Client: The target is Saposin-B-Val: GDVCQDCIQMVTDLQNAVRTNSTFVEALVNHAKEECDRLGPGMADMCKNYISQYSEIAIQMMMHMQPKDICGLVGFCEEV

The starting nanobody, numbered sequentially along its chain, is: QVQLVESGGGMVQPGGSLRLSCAASGFTIRDYLMSWVRRAPGKGPEWVSTILSRSGSTSYADSVKGRFTISRDNAKNTLYLQMNSLKPEDTALYYCATLEVRGFPPSWHWGQGTQVTVSS

Computed backbone of the complex, before any changes:
């Protein structure tokens, strides 16, 4: 389907999960840290540290943005 | 070199107002998401407000909505935060920040911060 609409639906679902599931944020952050291991030793630790440092800010910001604006920022939707 | 320099902090009584400025160099602020983030004593960083790149759409943390206004002057390459009805809870070091999404992983760039102290 439409990649922009798919992004909007995914972000909406993520926002709803954050609102309704008290452990969801922890699971999401841990998953992101595990993806850091793809970068190899050394870089993985730096990546995990950045996620630890910025995840709270990013989640607070994401929860206060409209899904279409988030999807515009990451490139799946056109910005106006 | 990317640089962000905050100014305009100071001491003010509860209910007072301050306007923070963030002079940016090394990049064009219109092309990037710009944010204000604050760090209160003994606490981790707290997101305050964001203005989106070209659209200029704004968002605010619930704790500041209605009291703070983020804005920018693209000709001066400067970001602003107008803070009204200040409360002691607003006491913090305020940082101007931009999110760099080019490259992997995405990263935040920060200034040195400007201190805001709200106390009677």

Consultant: The structures and binding effects here are computed predictions, presumably reasonable guesses, and none is a measurement.

Client: With glutamate in place of Ser107, does the binder gain or lose affinity?

Consultant: Neither; predicted affinity is conserved. In CDR3, serine has no steady target contact, and glutamate only grazes the target's Tyr50. The starting design remains the reference, meaning the best design so far, on which each trial builds.

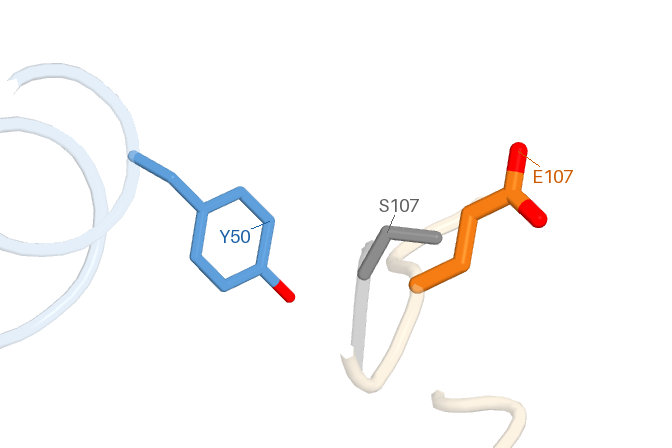
Glutamate in place of Ser107 near target Tyr50, with the old side chain gray, the new one orange and target residues blue. These views use one predicted model apiece and draw its polar contacts as dashes; the text counts only contacts that most of the models share.

Client: With aspartate in place of Phe104 and leucine in place of Trp108, would binding remain the same?

Consultant: No, it is predicted to decrease. Within CDR3, Phe104 has no steady contact, while Trp108 rests against the target's Tyr54, Ile57 and Met61. Losing that broad ring is a plausible cause, but the variant cannot be placed reliably, and the mutations come together.

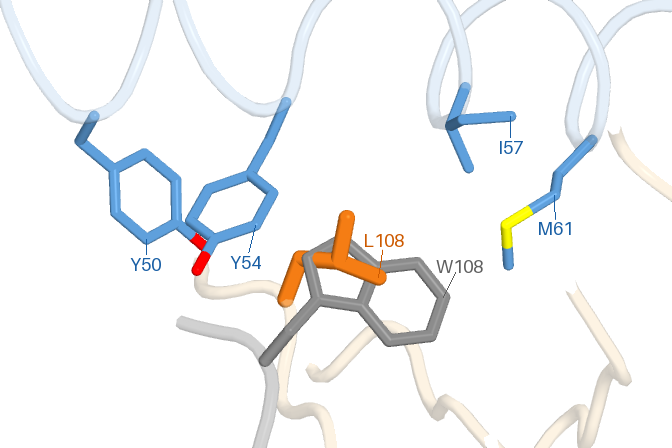
Leucine in place of Trp108, with target Tyr50, Tyr54, Ile57 and Met61.

Client: What's the likely effect of tyrosine in place of Ser35?

Consultant: Likely a large loss in predicted binding. This CDR1 serine just reaches the target's Met61. The variant has no dependable modelled arrangement, so lack of room for a ring is only an inference.

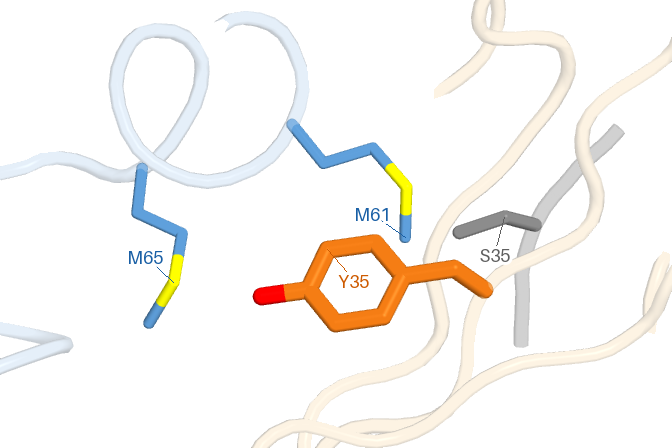
Tyrosine in place of Ser35, with target Met61 and Met65.

Client: Up, down or flat: how does tyrosine in place of Leu33 affect binding?

Consultant: Sharply down, in the prediction. Leu33 in CDR1 lies against the target's hydrophobic Met61 and Leu73. Tyrosine may be too bulky or polar there, though no trustworthy structure shows its contacts.

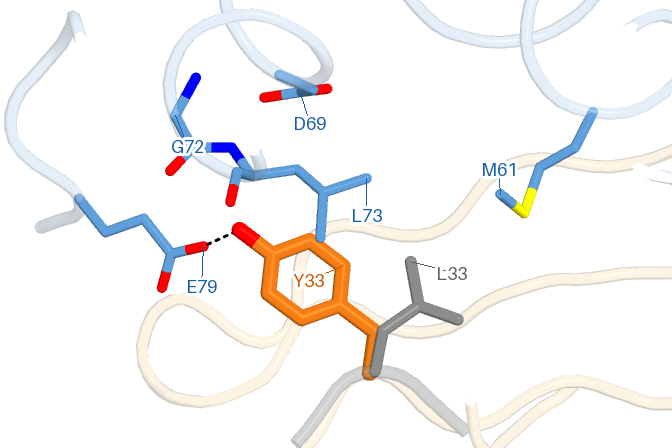
Tyrosine in place of Leu33, with target Met61, Leu73 and nearby residues.

Client: Would asparagine in place of Asp31 make the binder better?

Consultant: Probably not; predicted binding looks unchanged. Neither residue makes steady contact from this CDR1 position, and removing the negative charge alone seems to do little.

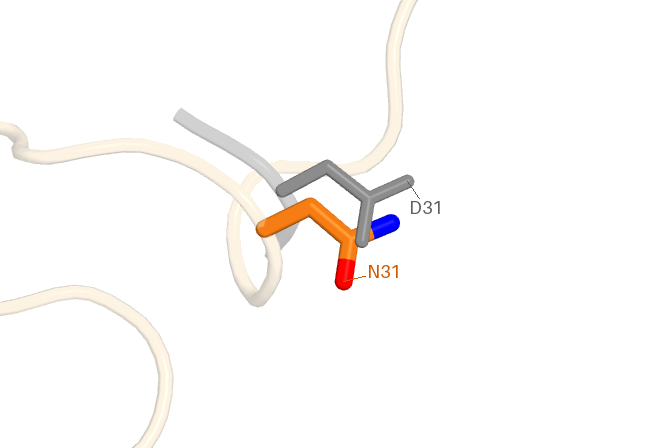
Asparagine in place of Asp31, with no target residue close enough to draw.

Client: Does asparagine in place of Ser57 gain or lose affinity against the reference?

Consultant: Neither; computed affinity holds. The CDR2 serine has no steady partner, and asparagine merely brushes the target's Asp69. The binder's Trp47 loses contact with target Ile57, without evident net cost.

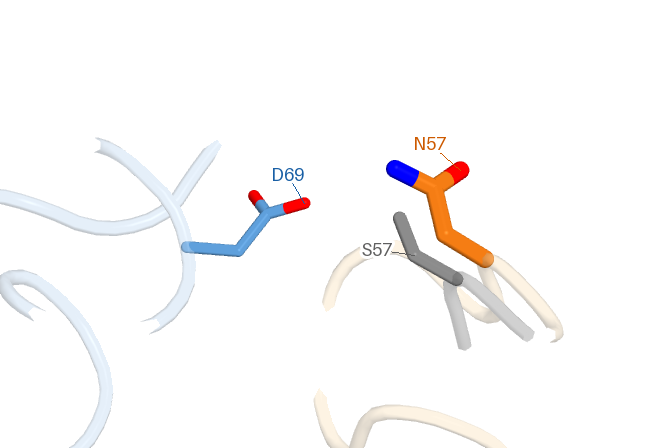
Asparagine in place of Ser57, with target Asp69.

Client: If tyrosine in place of Ser59 were the only difference, would binding remain the same?

Consultant: No, it is predicted to increase. Serine at this CDR2 position touches only the target's His64. Tyrosine lies against His64, Met65 and Asp69, and hydrogen-bonds to Asp69 and the backbone of Gln66. A ring tipped with a hydroxyl seems well suited to this partly greasy, partly polar patch. This variant becomes the reference.

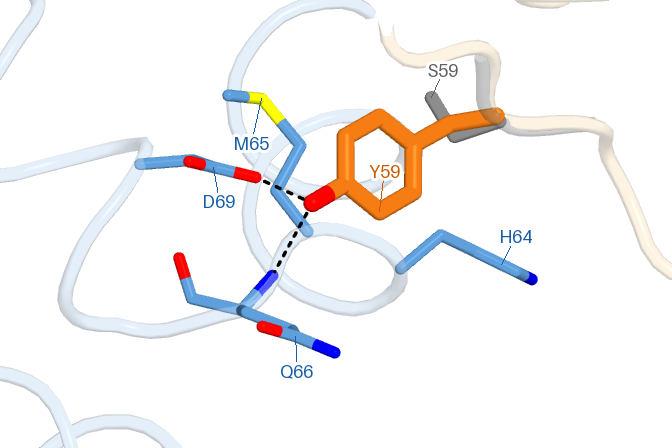
Tyrosine in place of Ser59, with target His64, Met65, Gln66 and Asp69.

Client: What's the likely effect of valine in place of Leu33, serine in place of Arg54 and alanine in place of Ser107?

Consultant: Likely no real change in predicted binding. Val33 keeps the target's Leu73 but loses Met61. In CDR2, Ser54 gives up arginine's packing and salt bridge with target Glu79, while Ala107 gains a backbone hydrogen bond to target Tyr50. These changes may offset each other or each matter little, and none is kept.

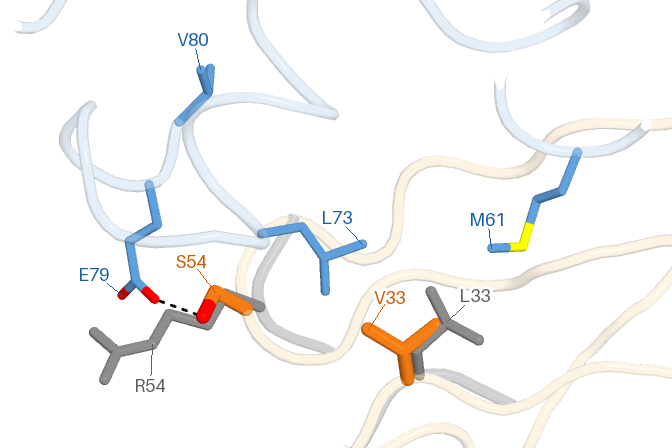
Serine in place of Arg54 and valine in place of Leu33, with target Met61, Leu73, Glu79 and Val80.

Client: Up, down or flat for tryptophan in place of Tyr59?

Consultant: Down, by prediction. Tryptophan covers the target's His64, Met65 and Gln66 but lacks tyrosine's hydrogen bonds to Gln66 and Asp69. A larger ring apparently cannot replace the hydroxyl, so Tyr59 stays.

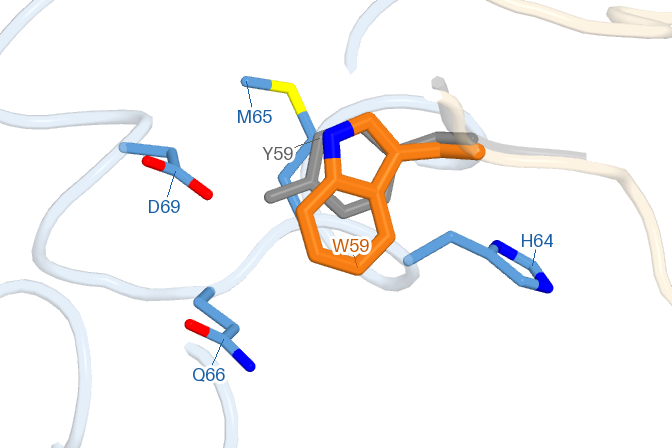
Tryptophan in place of Tyr59, with target His64, Met65, Gln66 and Asp69.

Client: Would leucine in place of Thr50, methionine in place of Ser55 and threonine in place of Ser107 improve the binder?

Consultant: Probably not; modelled binding looks unchanged. In CDR2, Leu50 adds target Met65 to threonine's Met61 contact, and Met55 settles against target Val80, which serine only skims. Position 107 still grazes target Tyr50. The binder's Arg102 gains a salt bridge to target Glu79 as its Arg54 stops packing there. The extra hydrophobic contact brings no clear net benefit, and the reference stands.

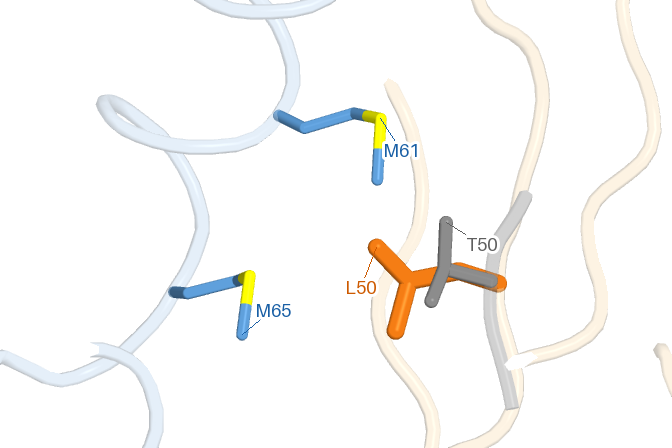
Leucine in place of Thr50, with target Met61 and Met65.

Client: Is affinity gained or lost with glycine in place of Ser107?

Consultant: Neither; it is predicted to be conserved. Both residues scarcely reach the target's Tyr50, suggesting that the serine side chain contributes little.

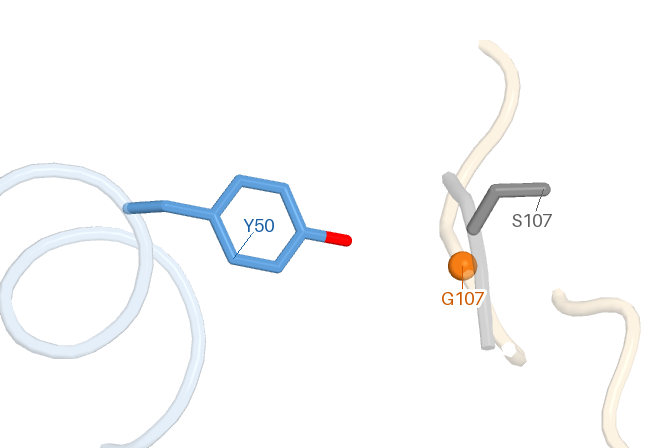
Glycine in place of Ser107, with target Tyr50.

Client: With phenylalanine in place of Thr50 and tyrosine in place of Trp108, would binding stay the same?

Consultant: No, it is predicted to fall steeply. In the reference, both residues touch the target's Met61, and Trp108 also meets target Tyr54 and makes a backbone hydrogen bond to target Tyr50. The variant yields no reliable complex. Phenylalanine may crowd the interface, or tyrosine may cover less than tryptophan; this trial cannot separate them.

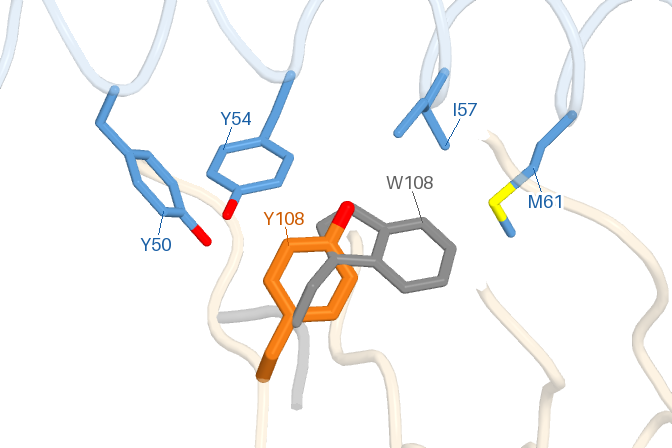
Tyrosine in place of Trp108, with target Tyr50, Tyr54, Ile57 and Met61.

Client: What's the likely effect of histidine in place of Asp31?

Consultant: Likely a gain in predicted binding. Neither residue contacts the target steadily, so direct contacts do not explain it. Elsewhere, the binder's Leu52 and Arg54 gain packing against target Val80, and its Ser53 hydrogen-bonds to that residue's backbone. The effect may be indirect, and since asparagine changes little here, charge removal alone seems insufficient. His31 joins the reference.

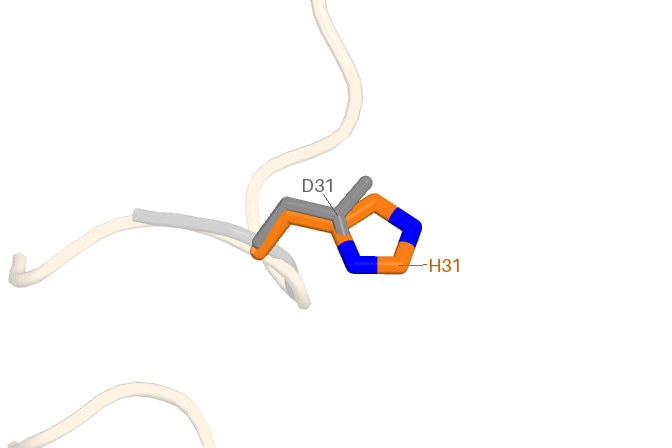
Histidine in place of Asp31, with no target residue close enough to draw.

Client: Does binding go up, down or stay flat with methionine in place of Tyr59?

Consultant: Down, as modelled. Methionine keeps the target's His64 and Met65 but loses the hydrogen bonds to Gln66 and Asp69, again pointing to the hydroxyl. The newly gained contacts with target Val80 also go, despite new backbone hydrogen bonds from binder Ser55 to Val80 and binder Trp108 to target Tyr50.

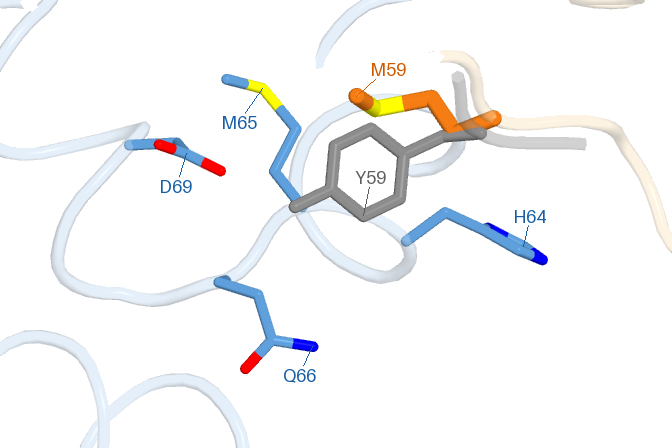
Methionine in place of Tyr59, with target His64, Met65, Gln66 and Asp69.

Client: Would leucine in place of Ile29 and isoleucine in place of Arg54 make the binder better?

Consultant: Probably, yes; predicted binding improves. Position 29 in CDR1 has no steady contact either way. Ile54 keeps arginine's packing against the target's Glu79 and Val80, trading the Glu79 salt bridge for a backbone-to-backbone hydrogen bond with Val80. The binder's Ser55 also packs and bonds there as its Ser53 lets go, and its Leu52 takes over target Leu73 from Leu33. A closer fit to the target's tail may help, though neither mutation is isolated. Both enter the reference.

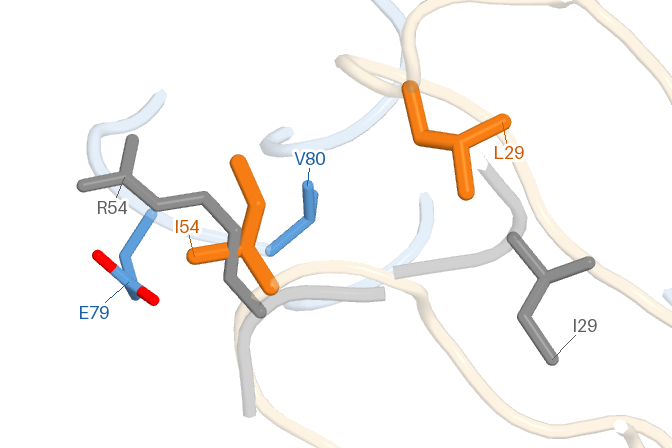
Isoleucine in place of Arg54 and leucine in place of Ile29, with target Glu79 and Val80.

Client: With arginine in place of Ile54 and serine in place of Tyr59, does the binder gain or lose affinity?

Consultant: It loses a great deal of predicted affinity. Arg54 recovers the salt bridge to target Glu79 but releases Val80, and Ser59 retains only target His64. The binder's Thr50, Leu52 and Val101 also lose contacts, although its Trp47 regains target Ile57. Weakening two patches together may explain the size of the loss.

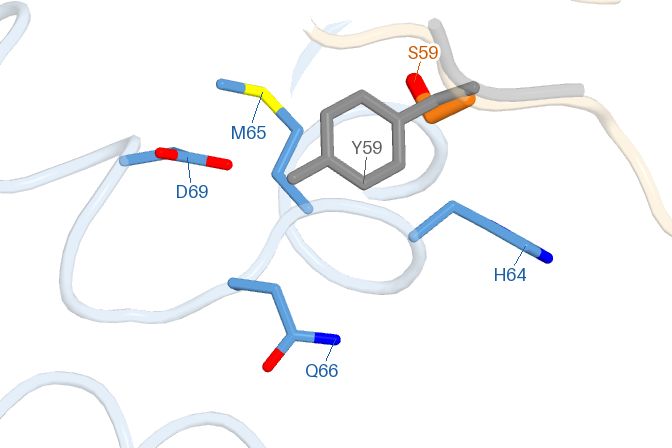
Serine in place of Tyr59, with target His64, Met65, Gln66 and Asp69.

Client: If tryptophan in place of Val101 were the only difference, would binding remain the same?

Consultant: Yes, it is expected to stay about the same. Either CDR3 residue sits against the target's Leu73 and Val74. Binder Leu33 regains target Leu73, but binder Arg102 loses hydrogen bonds to the backbone of target Gly72 and Leu73. The bulk seems tolerated without reward, so Val101 stays.

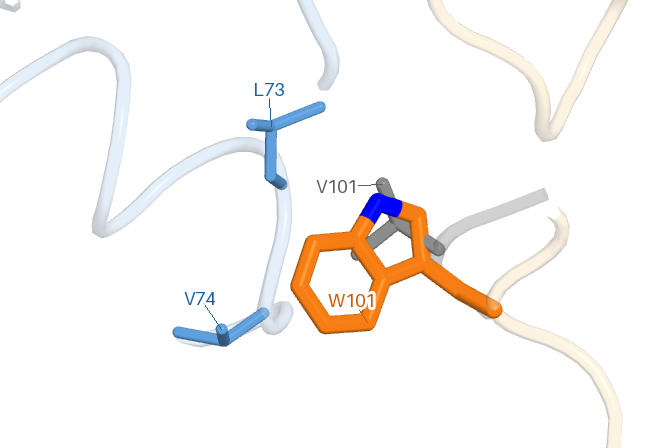
Tryptophan in place of Val101, with target Leu73 and Val74.

Client: What's the likely effect of isoleucine in place of Leu52, valine in place of Leu99 and glutamate in place of Ser107?

Consultant: Likely a gain in computed binding. In CDR2, Leu52 touches the target's Met65, Asp69, Leu73 and Val80, whereas isoleucine keeps only Leu73. In CDR3, position 99 has no steady contact either way, and Glu107 loses serine's faint touch on target Tyr50.

Elsewhere, binder Ser57 gains a hydrogen bond to target Asp69, Arg102 a salt bridge to target Glu79, and Pro105 packing against target Tyr50. Binder Leu33 and Thr50 release target Met61, and Ile54 loses its backbone bond to target Val80. The interface may settle more favorably overall, but no single mutation can take the credit. All three are kept.

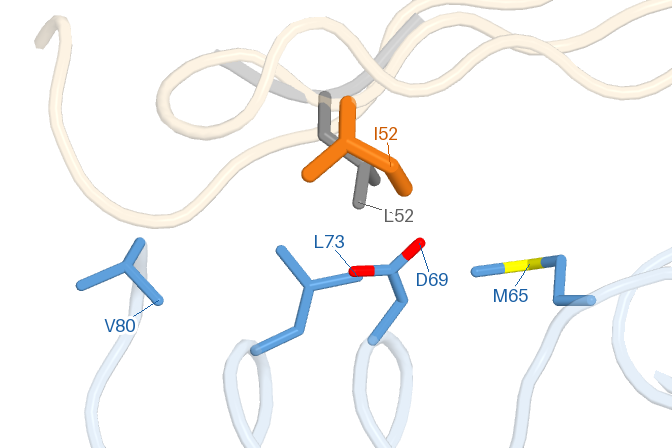
Isoleucine in place of Leu52, with target Met65, Asp69, Leu73 and Val80.

Client: Which design is best overall?

Consultant: That variant, which is predicted to bind far better than the start. It carries Leu29, His31, Ile52, Ile54, Tyr59, Val99 and Glu107: QVQLVESGGGMVQPGGSLRLSCAASGFTLRHYLMSWVRRAPGKGPEWVSTIISISGSTYYADSVKGRFTISRDNAKNTLYLQMNSLKPEDTALYYCATVEVRGFPPEWHWGQGTQVTVSS

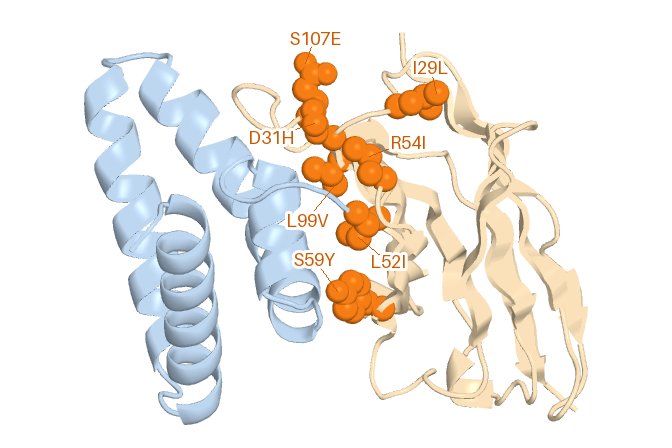
The whole final complex, with the target pale blue, the binder pale orange and side chains that differ from the start as orange spheres.

Client: What does this target want from a binder?

Consultant: The predictions favor hydrophobic and aromatic cover for its helical surface. The binder's Trp108 spans target Tyr50, Tyr54, Ile57 and Met61. From the framework, Val37 and Pro45 meet target Ile57, Trp47 meets target Gln60, Met61 and His64, and Trp110 meets target Tyr54.

The clearest preference is tyrosine at binder position 59, combining packing with hydrogen bonds to target Gln66 and Asp69. Toward the target's tail, the best design sets hydrophobic Ile52 and Val101 against target Leu73, while its His31, Ile54 and Arg102 meet target Glu79 through a hydrogen bond, packing and a salt bridge, respectively. Binder position 107 appears tolerant.

In the binder, the predictions argue against serine, methionine or tryptophan at 59 and tyrosine at 33 or 35. Replacing Trp108 or putting phenylalanine at 50 also looks risky, though that evidence comes only from paired mutations.